# Tuning a nanobody against a thioredoxin-like protein

The target, a thioredoxin-like fold domain-containing protein from Ustilaginomycotina: MALPPSLQALSIGSLTAPNTLELFLDYLCPFSAKQLKGVNEHLLPLVIGDSAQYKDQVRIVIRPYPQPWHSSSTLLHESALAVAKIALTDPAVTAIPERNAFWLYSLELMKEQERFFDGPARGKAPDQIRGELATLAIETVGEGPKKRKQNAIHRDLQATPLGQSVKNLIRVEKEGNGGSAVVPELKYCVKLGRQNGIHVTPTCLWNGLVEGSISSSFDQAAWRDFLGKQIA

The starting nanobody: ELQLVESGGGLVQAGGSLTVSCAASGRTISTYPLGWSRQAPGKERELVAVITGAGGTFYADTVKGRFTISRDNAKNTLYLQMNSLKPEDTAMYYCAAFRLGINAETYWGQGTQVTVSG

Backbone model:
């Protein structure tokens, strides 16, 4: 349940919430995309905000968990972890999904995942994909959610401190096999999934136990029924 | 309104050391990711160092091992310790605080000149 200091942004909702939902997701898994979209659209209105029926009852944590059978997945996860490392650390800010850069970028990665499927990405070098991911992160978290981006104007987002920070965190050295600056965070995420016996994405844990009743197809009524049974 | 003011720039000989500071006012910066960027004449502004709200640091390759970024939250101040300075480090040094997300912003200072003579 604890998060390393560099990954506090993986969490939204109150840190003192009595319940925790953990989402083990792969950014290139179509069912993970469906799960995260459903959570964002149907669960969040029930648990986050002043009008939520279960306000402050559920903390939600994304557990990045790249699967080796999606060849570009590691690159997407590294870009998300780079965003998490440079996000604000104030829990009053990161608890709010619309102010949590990692949450916003995770939604955008899931929305844009088909660009990076094995087929579409087959002719691209890893550094080309890293460049595309850095641009996507900058456009998403520097300009807000994708739906507002059509009105955003910035001639050189790559030169901003955000843009250069993302690029620096996900690049690899010309020599050696040490990977990017976010490999330690990536190793933490993979080790956590392995130690918990997680074999498939998406996998949901409710209060630390695998909760097989949660479906990526849950609508708001299904989520309300689930919460009513779990929270009483 | 967050305002950032750099100080401590000056002329220093190659191989020397210098600390530049960035004082913040109008808002507490303790949870912000903070950075130093520099701009040499005729060149684009480049990121030099970042310190996150969690205290993690990272550096441009050109300064790694020579520069140290730090923050003093009690004084609401960001620092850059520059050692083993080279003429190539000559630039205007800017501090920045940045906020990510739907209302992303970057707050810039006015800059402090660092000149390294050979």
């Amino acid at each position: 349940m604890a998060l390393p200091p560099s990954l506090q942004a993986l969490s939204i909702g109150s840190l003192t919430a009595p319940n925790t939902l953990e989402l083990f997701l792969d950014y290139l898994c179509p069912f993970s995309a469906k799960q995260l979209k459903g959570v964002n659209e149907h669960l969040l209105p029930l648990v986050i905000g002043d009008s939520a029926q279960y306000k402050d009852q559920v903390r939600i944590v994304i557990r990045p968990y790249p699967q080796p059978w999606h060849s570009s997945s590691t690159l997407l996860h590294e870009s998300a972890l780079a965003v998490a490392k440079i996000a604000l650390t104030d829990p009053a800010v990161t608890a709010i999904p619309e102010r949590n850069a990692f949450w916003l970028y995770s939604l955008e990665l899931m929305k844009e995942q088909e660009r990076f499927f094995d087929g579409p990405a087959r002719g691209k070098a890893p550094d080309q994909i890293r460049g595309e991911l850095a641009t996507l992160a900058i456009e998403t978290v520097g300009e807000g959610p994708k739906k507002r981006k059509q009105n955003a104007i910035h001639r050189d987002l790559q030169a901003t401190p955000l843009g250069q920070s993302v690029k620096n965190l996900i690049r690899v050295e010309k020599e050696g096999n040490g990977g990017s600056a976010v490999v330690p965070e990536l190793k933490y995420c993979v080790k956590l999934g392995r130690q918990n016996g997680i074999h498939v994405t998406p996998t949901c844990l409710w209060n630390g136990l695998v909760e097989g009743s949660i479906s990526s197809s849950f609508d708001q009524a299904a989520w309300r029924d689930f919460l009513g049974k779990q929270i009483a | 309104e967050l305002q950032l003011v750099e100080s401590g720039g000056g002329l220093v000989q190659a191989g020397g050391s210098l600390t530049v500071s960035c004082a913040a006012s109008g808002r507490t910066i303790s949870t912000y990711p903070l950075g130093w960027s520099r701009q040499a004449p005729g060149k684009e502004r480049e990121l030099v160092a970042v310190i996150t709200g969690a205290g993690g640091t990272f550096y441009a390759d050109t300064v790694k091992g020579r520069f140290t970024i730090s923050r003093d939250n009690a004084k609401n101040t960001l620092y850059l310790q520059m050692n083993s300075l080279k003429p190539e480090d000559t630039a205007m040094y800017y501090c920045a605080a940045f906020r990510l997300g739907i209302n992303a912003e970057t707050y810039w200072g006015q800059g402090t000149q660092v000149t390294v003579s050979g």

The site is mostly helical. Target residues Ile86, Leu88, Val141, Pro161, Leu162 and Leu169 offer nonpolar surface, alongside charged Lys85, Glu98 and Arg171. The binder meets it with its three CDR loops and part of its framework. Both chains are numbered sequentially, without an antibody scheme.

All structures and binding outcomes here are computed, not measured. Each round edits the baseline, the best design so far.

## Round 1: T31S/T106F

Problem: Binder Thr31 in CDR1 shares a backbone hydrogen bond with target Thr89 and rests on Asp90. In CDR3, Thr106 grazes target Pro161. Does T31S/T106F reduce affinity?

Solution: Yes, predicted affinity drops, and the baseline stays. The variant cannot be placed reliably, so contacts do not explain the loss.

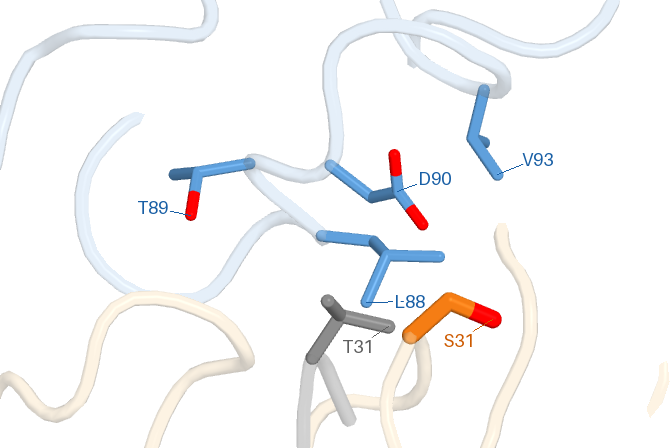
T31S near target Thr89 and Asp90, with the old side chain gray, the new one orange and target residues blue. These views use one predicted model apiece and draw its polar contacts as dashes; the text follows the consensus of the predictions, so the two can differ.

## Round 2: Y32L/G53L/G101V

Problem: Binder Tyr32 lies against target Leu88, CDR2's Gly53 brushes target Thr89, and CDR3's Gly101 hydrogen-bonds with target Val141, backbone to backbone. How should Y32L/G53L/G101V rank?

Solution: Below the baseline in predicted binding, with no dependable pose. The glycine positions may lack room for branched side chains.

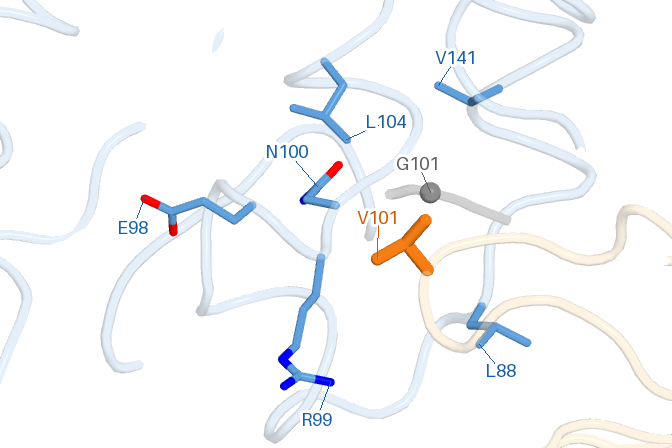
G101V near target Arg99, Leu104 and Val141.

## Round 3: A54T/G56F

Problem: In CDR2, Ala54 touches target Pro5, while Gly56 has no lasting contact. How does A54T/G56F change predicted affinity?

Solution: It rises, and both edits carry forward. Binder Thr54 keeps target Pro5 and adds Thr89, while Phe56 settles against target Lys85 and Leu169. The ring plausibly buries more nonpolar surface, though either edit could be responsible.

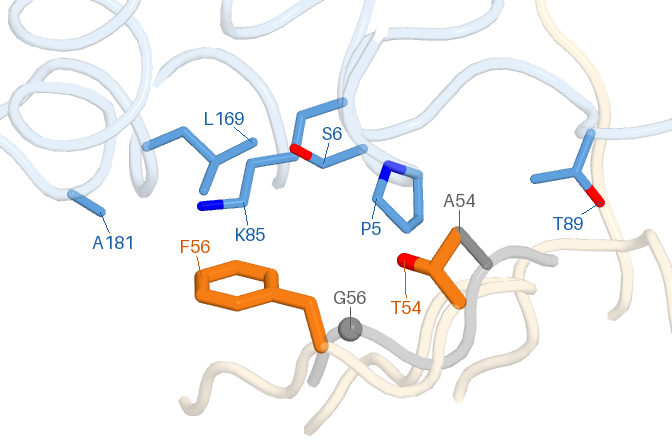
A54T/G56F with target Pro5, Lys85, Thr89 and Leu169.

## Round 4: P33V/T52N/I102E

Problem: Binder Pro33 (CDR1), Thr52 (CDR2) and Ile102 (CDR3) touch target Leu88, Ile86 and Leu104, respectively. Is P33V/T52N/I102E at least as good as the baseline?

Solution: Yes, it is predicted to be far better and becomes the baseline. Binder Val33 meets target Ile86. Hydrogen bonds to the target's backbone appear at Lys85, from the Asn52 side chain, and at Leu88 and Glu98, from the backbones of binder Gly53 and Glu102. Together these probably seat the loops more firmly.

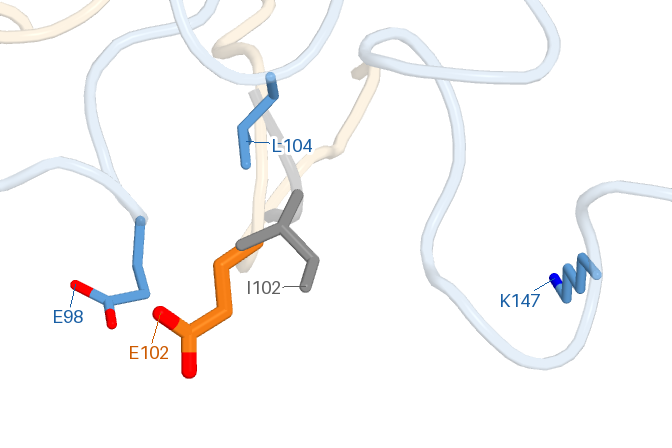
I102E with target Glu98, Leu104 and Lys147.

## Round 5: F98S/G101V/E102N

Problem: In CDR3, Phe98 covers target Ile86, Pro161 and Leu162, while Gly101 and Glu102 make backbone bonds to target Val141 and Glu98. Can F98S/G101V/E102N out-bind the baseline?

Solution: No, it is predicted to fall short. The pose shifts, both bonds vanish, and the new residues only skim the target. Lost packing and lost bonds probably both contribute.

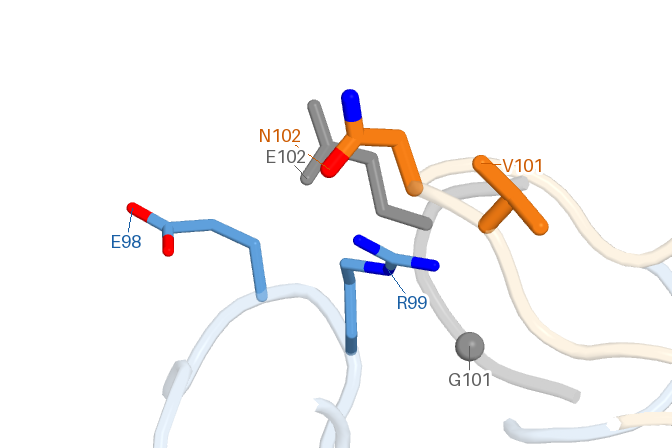
G101V/E102N near target Glu98 and Arg99, with the old binder laid onto the new pose.

## Round 6: N52R/F58M/G101E

Problem: Binder Asn52 and Gly101 bond to the target backbone at Lys85 and Val141. CDR2's Phe58 leans on target Ile86 and Leu169. Would N52R/F58M/G101E be a step backward?

Solution: Yes, modeled binding worsens greatly, and no trustworthy pose emerges. Long, charged side chains may not fit where compact residues approach the target's backbone.

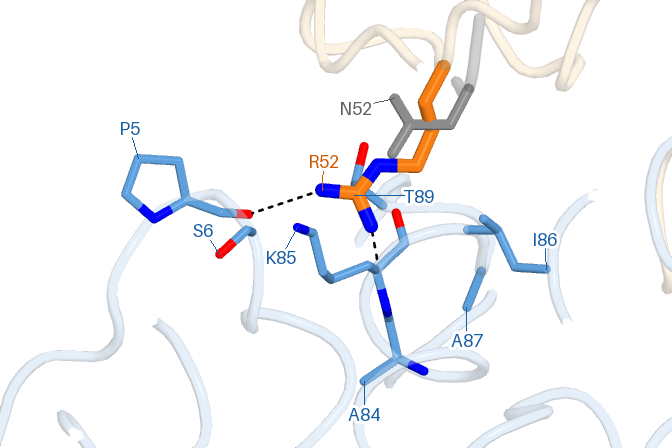
N52R near target Lys85, Ile86 and Ala87.

## Round 7: N52Y/T54L/F98Y

Problem: Binder Asn52 bonds to target Lys85, Thr54 touches target Leu88 and Thr89, and Phe98 covers the nonpolar patch around target Pro161. Does N52Y/T54L/F98Y reduce affinity?

Solution: Yes, predicted affinity falls sharply, leaving the pose uncertain. Crowding in CDR2 or a hydroxyl buried against the nonpolar patch could be the cause.

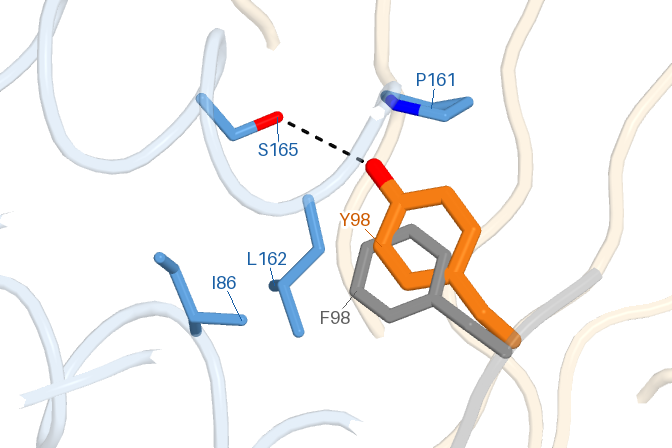
F98Y with target Ile86, Pro161 and Leu162.

## Round 8: F98I/L100Q

Problem: In CDR3, Phe98 contacts target Ile86, Pro161 and Leu162, and Leu100 nestles among target Ala87, Ala101, Val141 and Leu162. Where should F98I/L100Q rank?

Solution: About level in predicted binding, so the baseline stays. In a shifted pose, binder Ile98 retains target Pro161 and Leu162. Gln100 keeps much of leucine's packing and hydrogen-bonds to the backbone of target Ala87, which may offset the cost of its polarity.

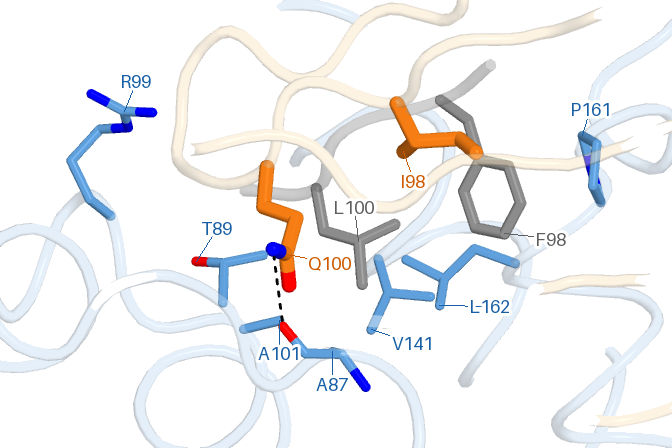
F98I/L100Q with target Ala87, Ala101, Pro161 and Leu162.

## Round 9: A96W/F98V/A104Y

Problem: In CDR3, Ala96 grazes target Pro161, Phe98 covers that patch, and Ala104 meets target Gly142 and Glu143. What does A96W/F98V/A104Y do to predicted affinity?

Solution: It holds roughly steady, and the edits are not kept. Binder Val98 retains only target Pro161, which Trp96 now also covers, while Tyr104 keeps alanine's partners. The tryptophan may compensate for the smaller valine.

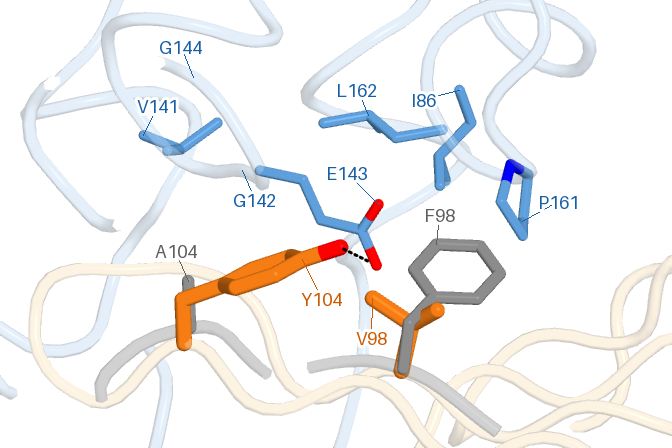
F98V/A104Y with target Gly142, Glu143 and Pro161.

## Round 10: G53Q/T54F/E102N

Problem: Binder Gly53 and Glu102 make backbone bonds with target Leu88 and Glu98, and Thr54 rests on target Leu88 and Thr89. Does G53Q/T54F/E102N at least match the baseline?

Solution: No, it falls far short in the prediction and lacks a credible pose. Extra bulk at binder positions 53 and 54 may push CDR2 away.

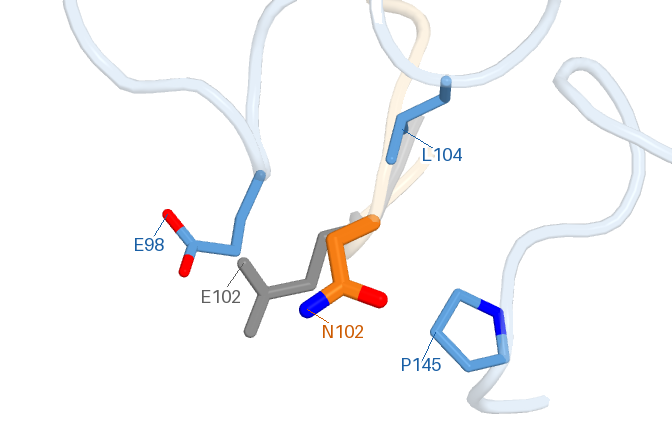
E102N near target Glu98, Leu104 and Pro145.

## Round 11: F58R/F98N/A104L

Problem: Binder Phe58 and Phe98 together cover target Ile86, Pro161, Leu162 and Leu169, while Ala104 meets target Gly142 and Glu143. Can F58R/F98N/A104L out-bind the baseline?

Solution: No, it is expected to bind far more weakly. Its placement is unresolved, but trading both rings for polar groups probably leaves that greasy surface poorly matched.

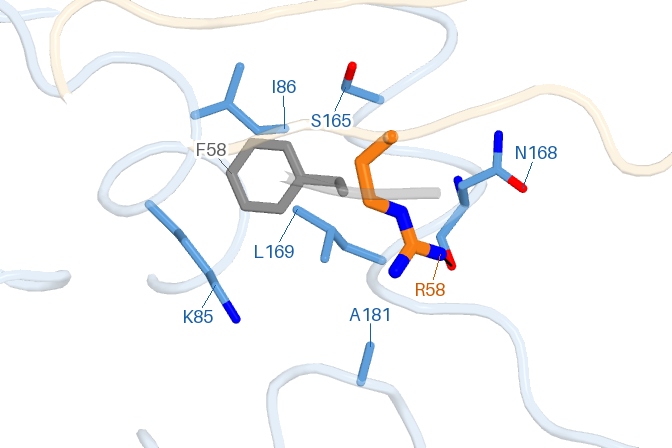
F58R with target Ile86, Asn168 and Leu169.

## Round 12: F58Y/G101M/E102M

Problem: Binder Phe58 sits on target Ile86 and Leu169, while Gly101 and Glu102 bond to the target backbone at Val141 and Glu98. Would F58Y/G101M/E102M be a step backward?

Solution: Yes, a large one in predicted binding. Binder Tyr58 gains a hydrogen bond to target Asn168 but leaves Ile86, and Met101 lies against target Arg99. Both CDR3 backbone bonds disappear, so the losses seem to outweigh the new bond.

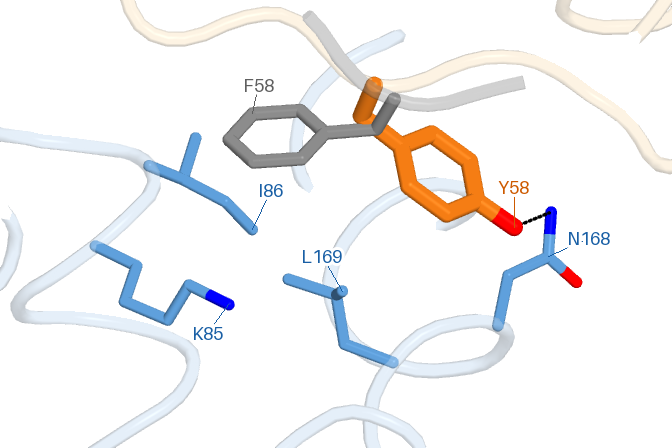
F58Y with target Ile86, Asn168 and Leu169.

## Round 13: T31E/G53A/F98W

Problem: Binder Thr31 now has no stable contact, Gly53 bonds to the backbone of target Leu88, and Phe98 covers target Ile86, Pro161 and Leu162. Does T31E/G53A/F98W reduce affinity?

Solution: No, it raises predicted affinity and becomes the baseline. Binder Ala53 rests on target Thr89, which Glu31 only brushes, and Trp98 lies on target Pro161. Framework Leu47 gains target Pro161 and Ser165, and binder Leu100 gains target Ile86. Better packing nearby may outweigh the backbone bonds lost at binder positions 53 and 102, but no single edit can be credited.

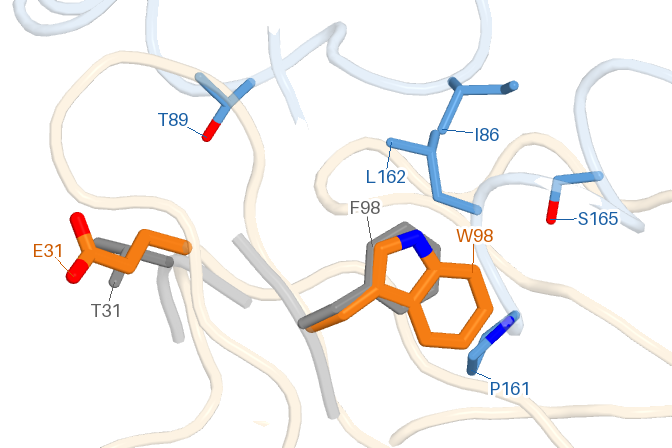
T31E/F98W with target Ile86, Thr89 and Pro161.

## Round 14: A53L/E105R/T106N

Problem: Binder Ala53 touches target Thr89, and CDR3's Glu105 skims target Glu143 and Lys147. Binder Thr106 bonds through its backbone to target Glu143 and contacts His154 and Pro161. How should A53L/E105R/T106N rank?

Solution: Far below the baseline in predicted binding, without a reliable pose. Leu53 may crowd the target, and Arg105 may repel target Lys147.

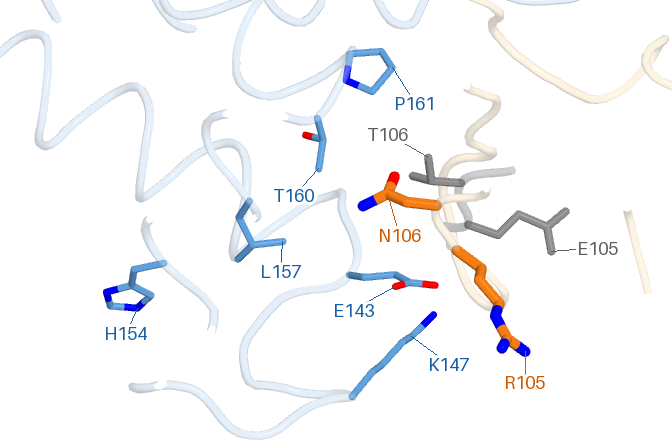
E105R/T106N with target Glu143, Lys147, His154 and Pro161.

## Round 15: F56T/Y59F/G101Y

Problem: Binder Phe56 lies against target Lys85 and Leu169. The backbones of CDR2's Tyr59 and CDR3's Gly101 bond to target Asn168 and Val141. How does F56T/Y59F/G101Y change predicted affinity?

Solution: It falls steeply. Binder Thr56 and Phe59 make no lasting contact, and Tyr101 trades the Val141 bond for contact with target Arg99. Both loops appear to lose their hold.

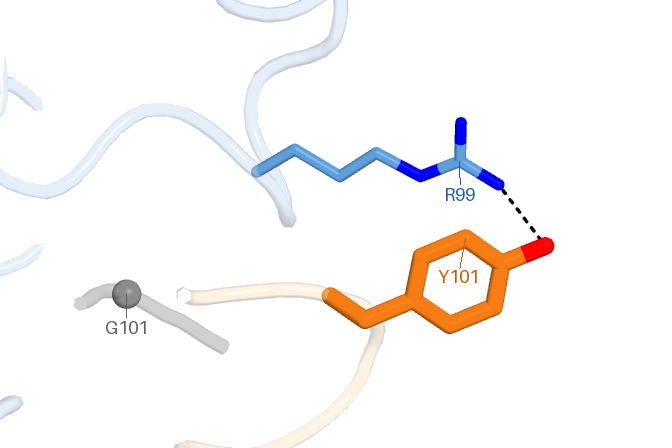
G101Y beside target Arg99, with the old binder laid onto the new pose.

## Round 16: S30R/F56Y/L100N

Problem: CDR1's Ser30 grazes target Thr89, binder Phe56 touches target Lys85 and Leu169, and Leu100 sits among target Ile86, Ala101, Val141 and Leu162. Does S30R/F56Y/L100N clear the bar set by the baseline?

Solution: No, predicted binding is far weaker. The pose moves, binder Arg30 hardly engages, and Tyr56 swaps target Leu169 for Ile86. Binder Asn100 bonds to target Ala87 as glutamine does in round 8, but misses Leu162, perhaps because it is shorter.

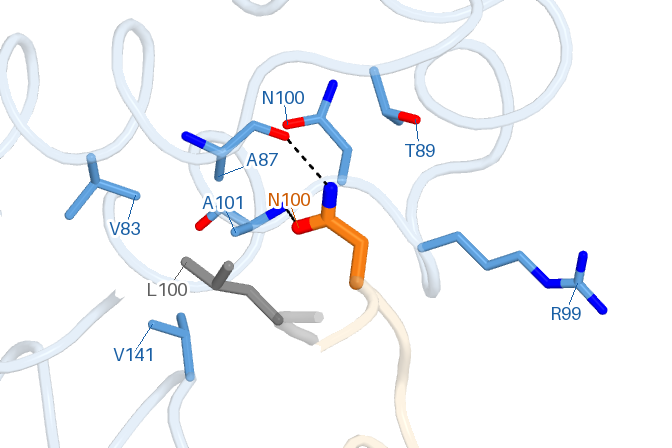
L100N with target Ala87, Arg99, Ala101 and Val141.

## Round 17: A53H/T54I/L100M

Problem: Binder Ala53 touches target Thr89, Thr54 touches target Leu88 and Thr89, and Leu100 spans target Ile86, Ala101, Val141 and Leu162. Can A53H/T54I/L100M out-bind the baseline?

Solution: No, it is predicted to fall far short. Binder His53 gains a backbone bond to target Leu88 and Ile54 reaches target Pro5, but Met100 moves toward target Arg99 and Leu104. The pose shifts, and binder Tyr59 and Thr106 lose their backbone bonds, suggesting that local gains cost the wider fit.

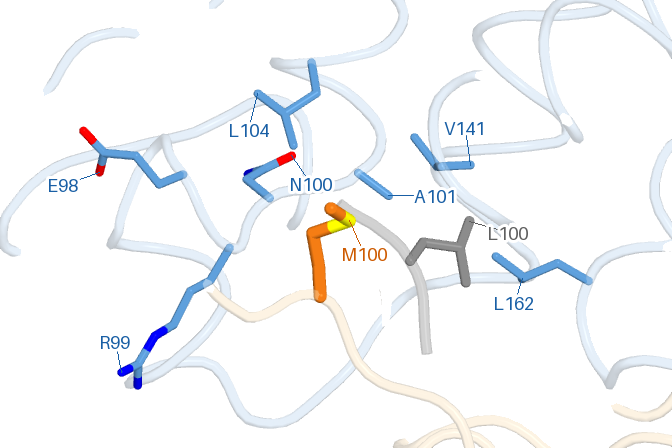
L100M with target Arg99, Leu104, Val141 and Leu162.

## What this target wants

The best design comes from round 13 and is predicted to bind far better than the start. It carries T31E/P33V/T52N/G53A/A54T/G56F/F98W/I102E.

Its sequence: ELQLVESGGGLVQAGGSLTVSCAASGRTISEYVLGWSRQAPGKERELVAVINATGFTFYADTVKGRFTISRDNAKNTLYLQMNSLKPEDTAMYYCAAWRLGENAETYWGQGTQVTVSG

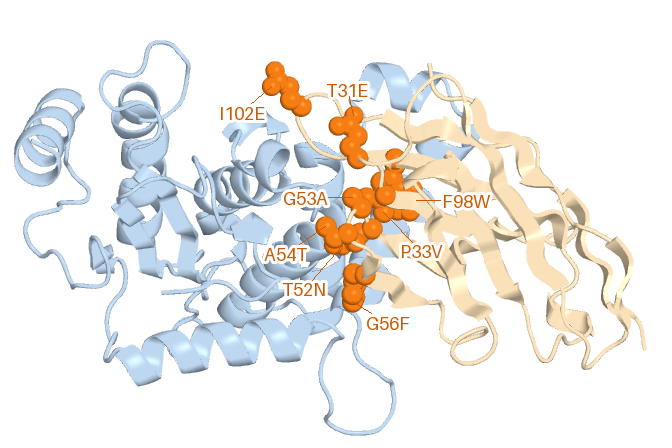
The final complex, with the target pale blue, the binder pale orange and side chains that differ from the start as orange spheres.

Because every round combines edits, the preferences at single positions are inferences.

The predictions favor nonpolar cover for target Ile86, Pro161, Leu162 and Leu169, supplied by binder Val33, Phe56, Phe58, Trp98 and Leu100, with framework Leu47 and Trp108. Position 98 appears to accept hydrophobic side chains of several sizes. Position 100 suits leucine, though glutamine appears in a tie.

They also favor compact residues where the chains come close: binder Asn52 and Gly101 bonding to the target backbone at Lys85 and Val141, and glycine or alanine at 53 with Thr54 beside target Leu88 and Thr89.

They disfavor bulky side chains at binder positions 52 to 54, every replacement tried for Gly101, and polar groups at 56, 58 or 98, even tyrosine's hydroxyl. A new hydrogen bond is not expected to help if it comes at the cost of this packing and backbone fit.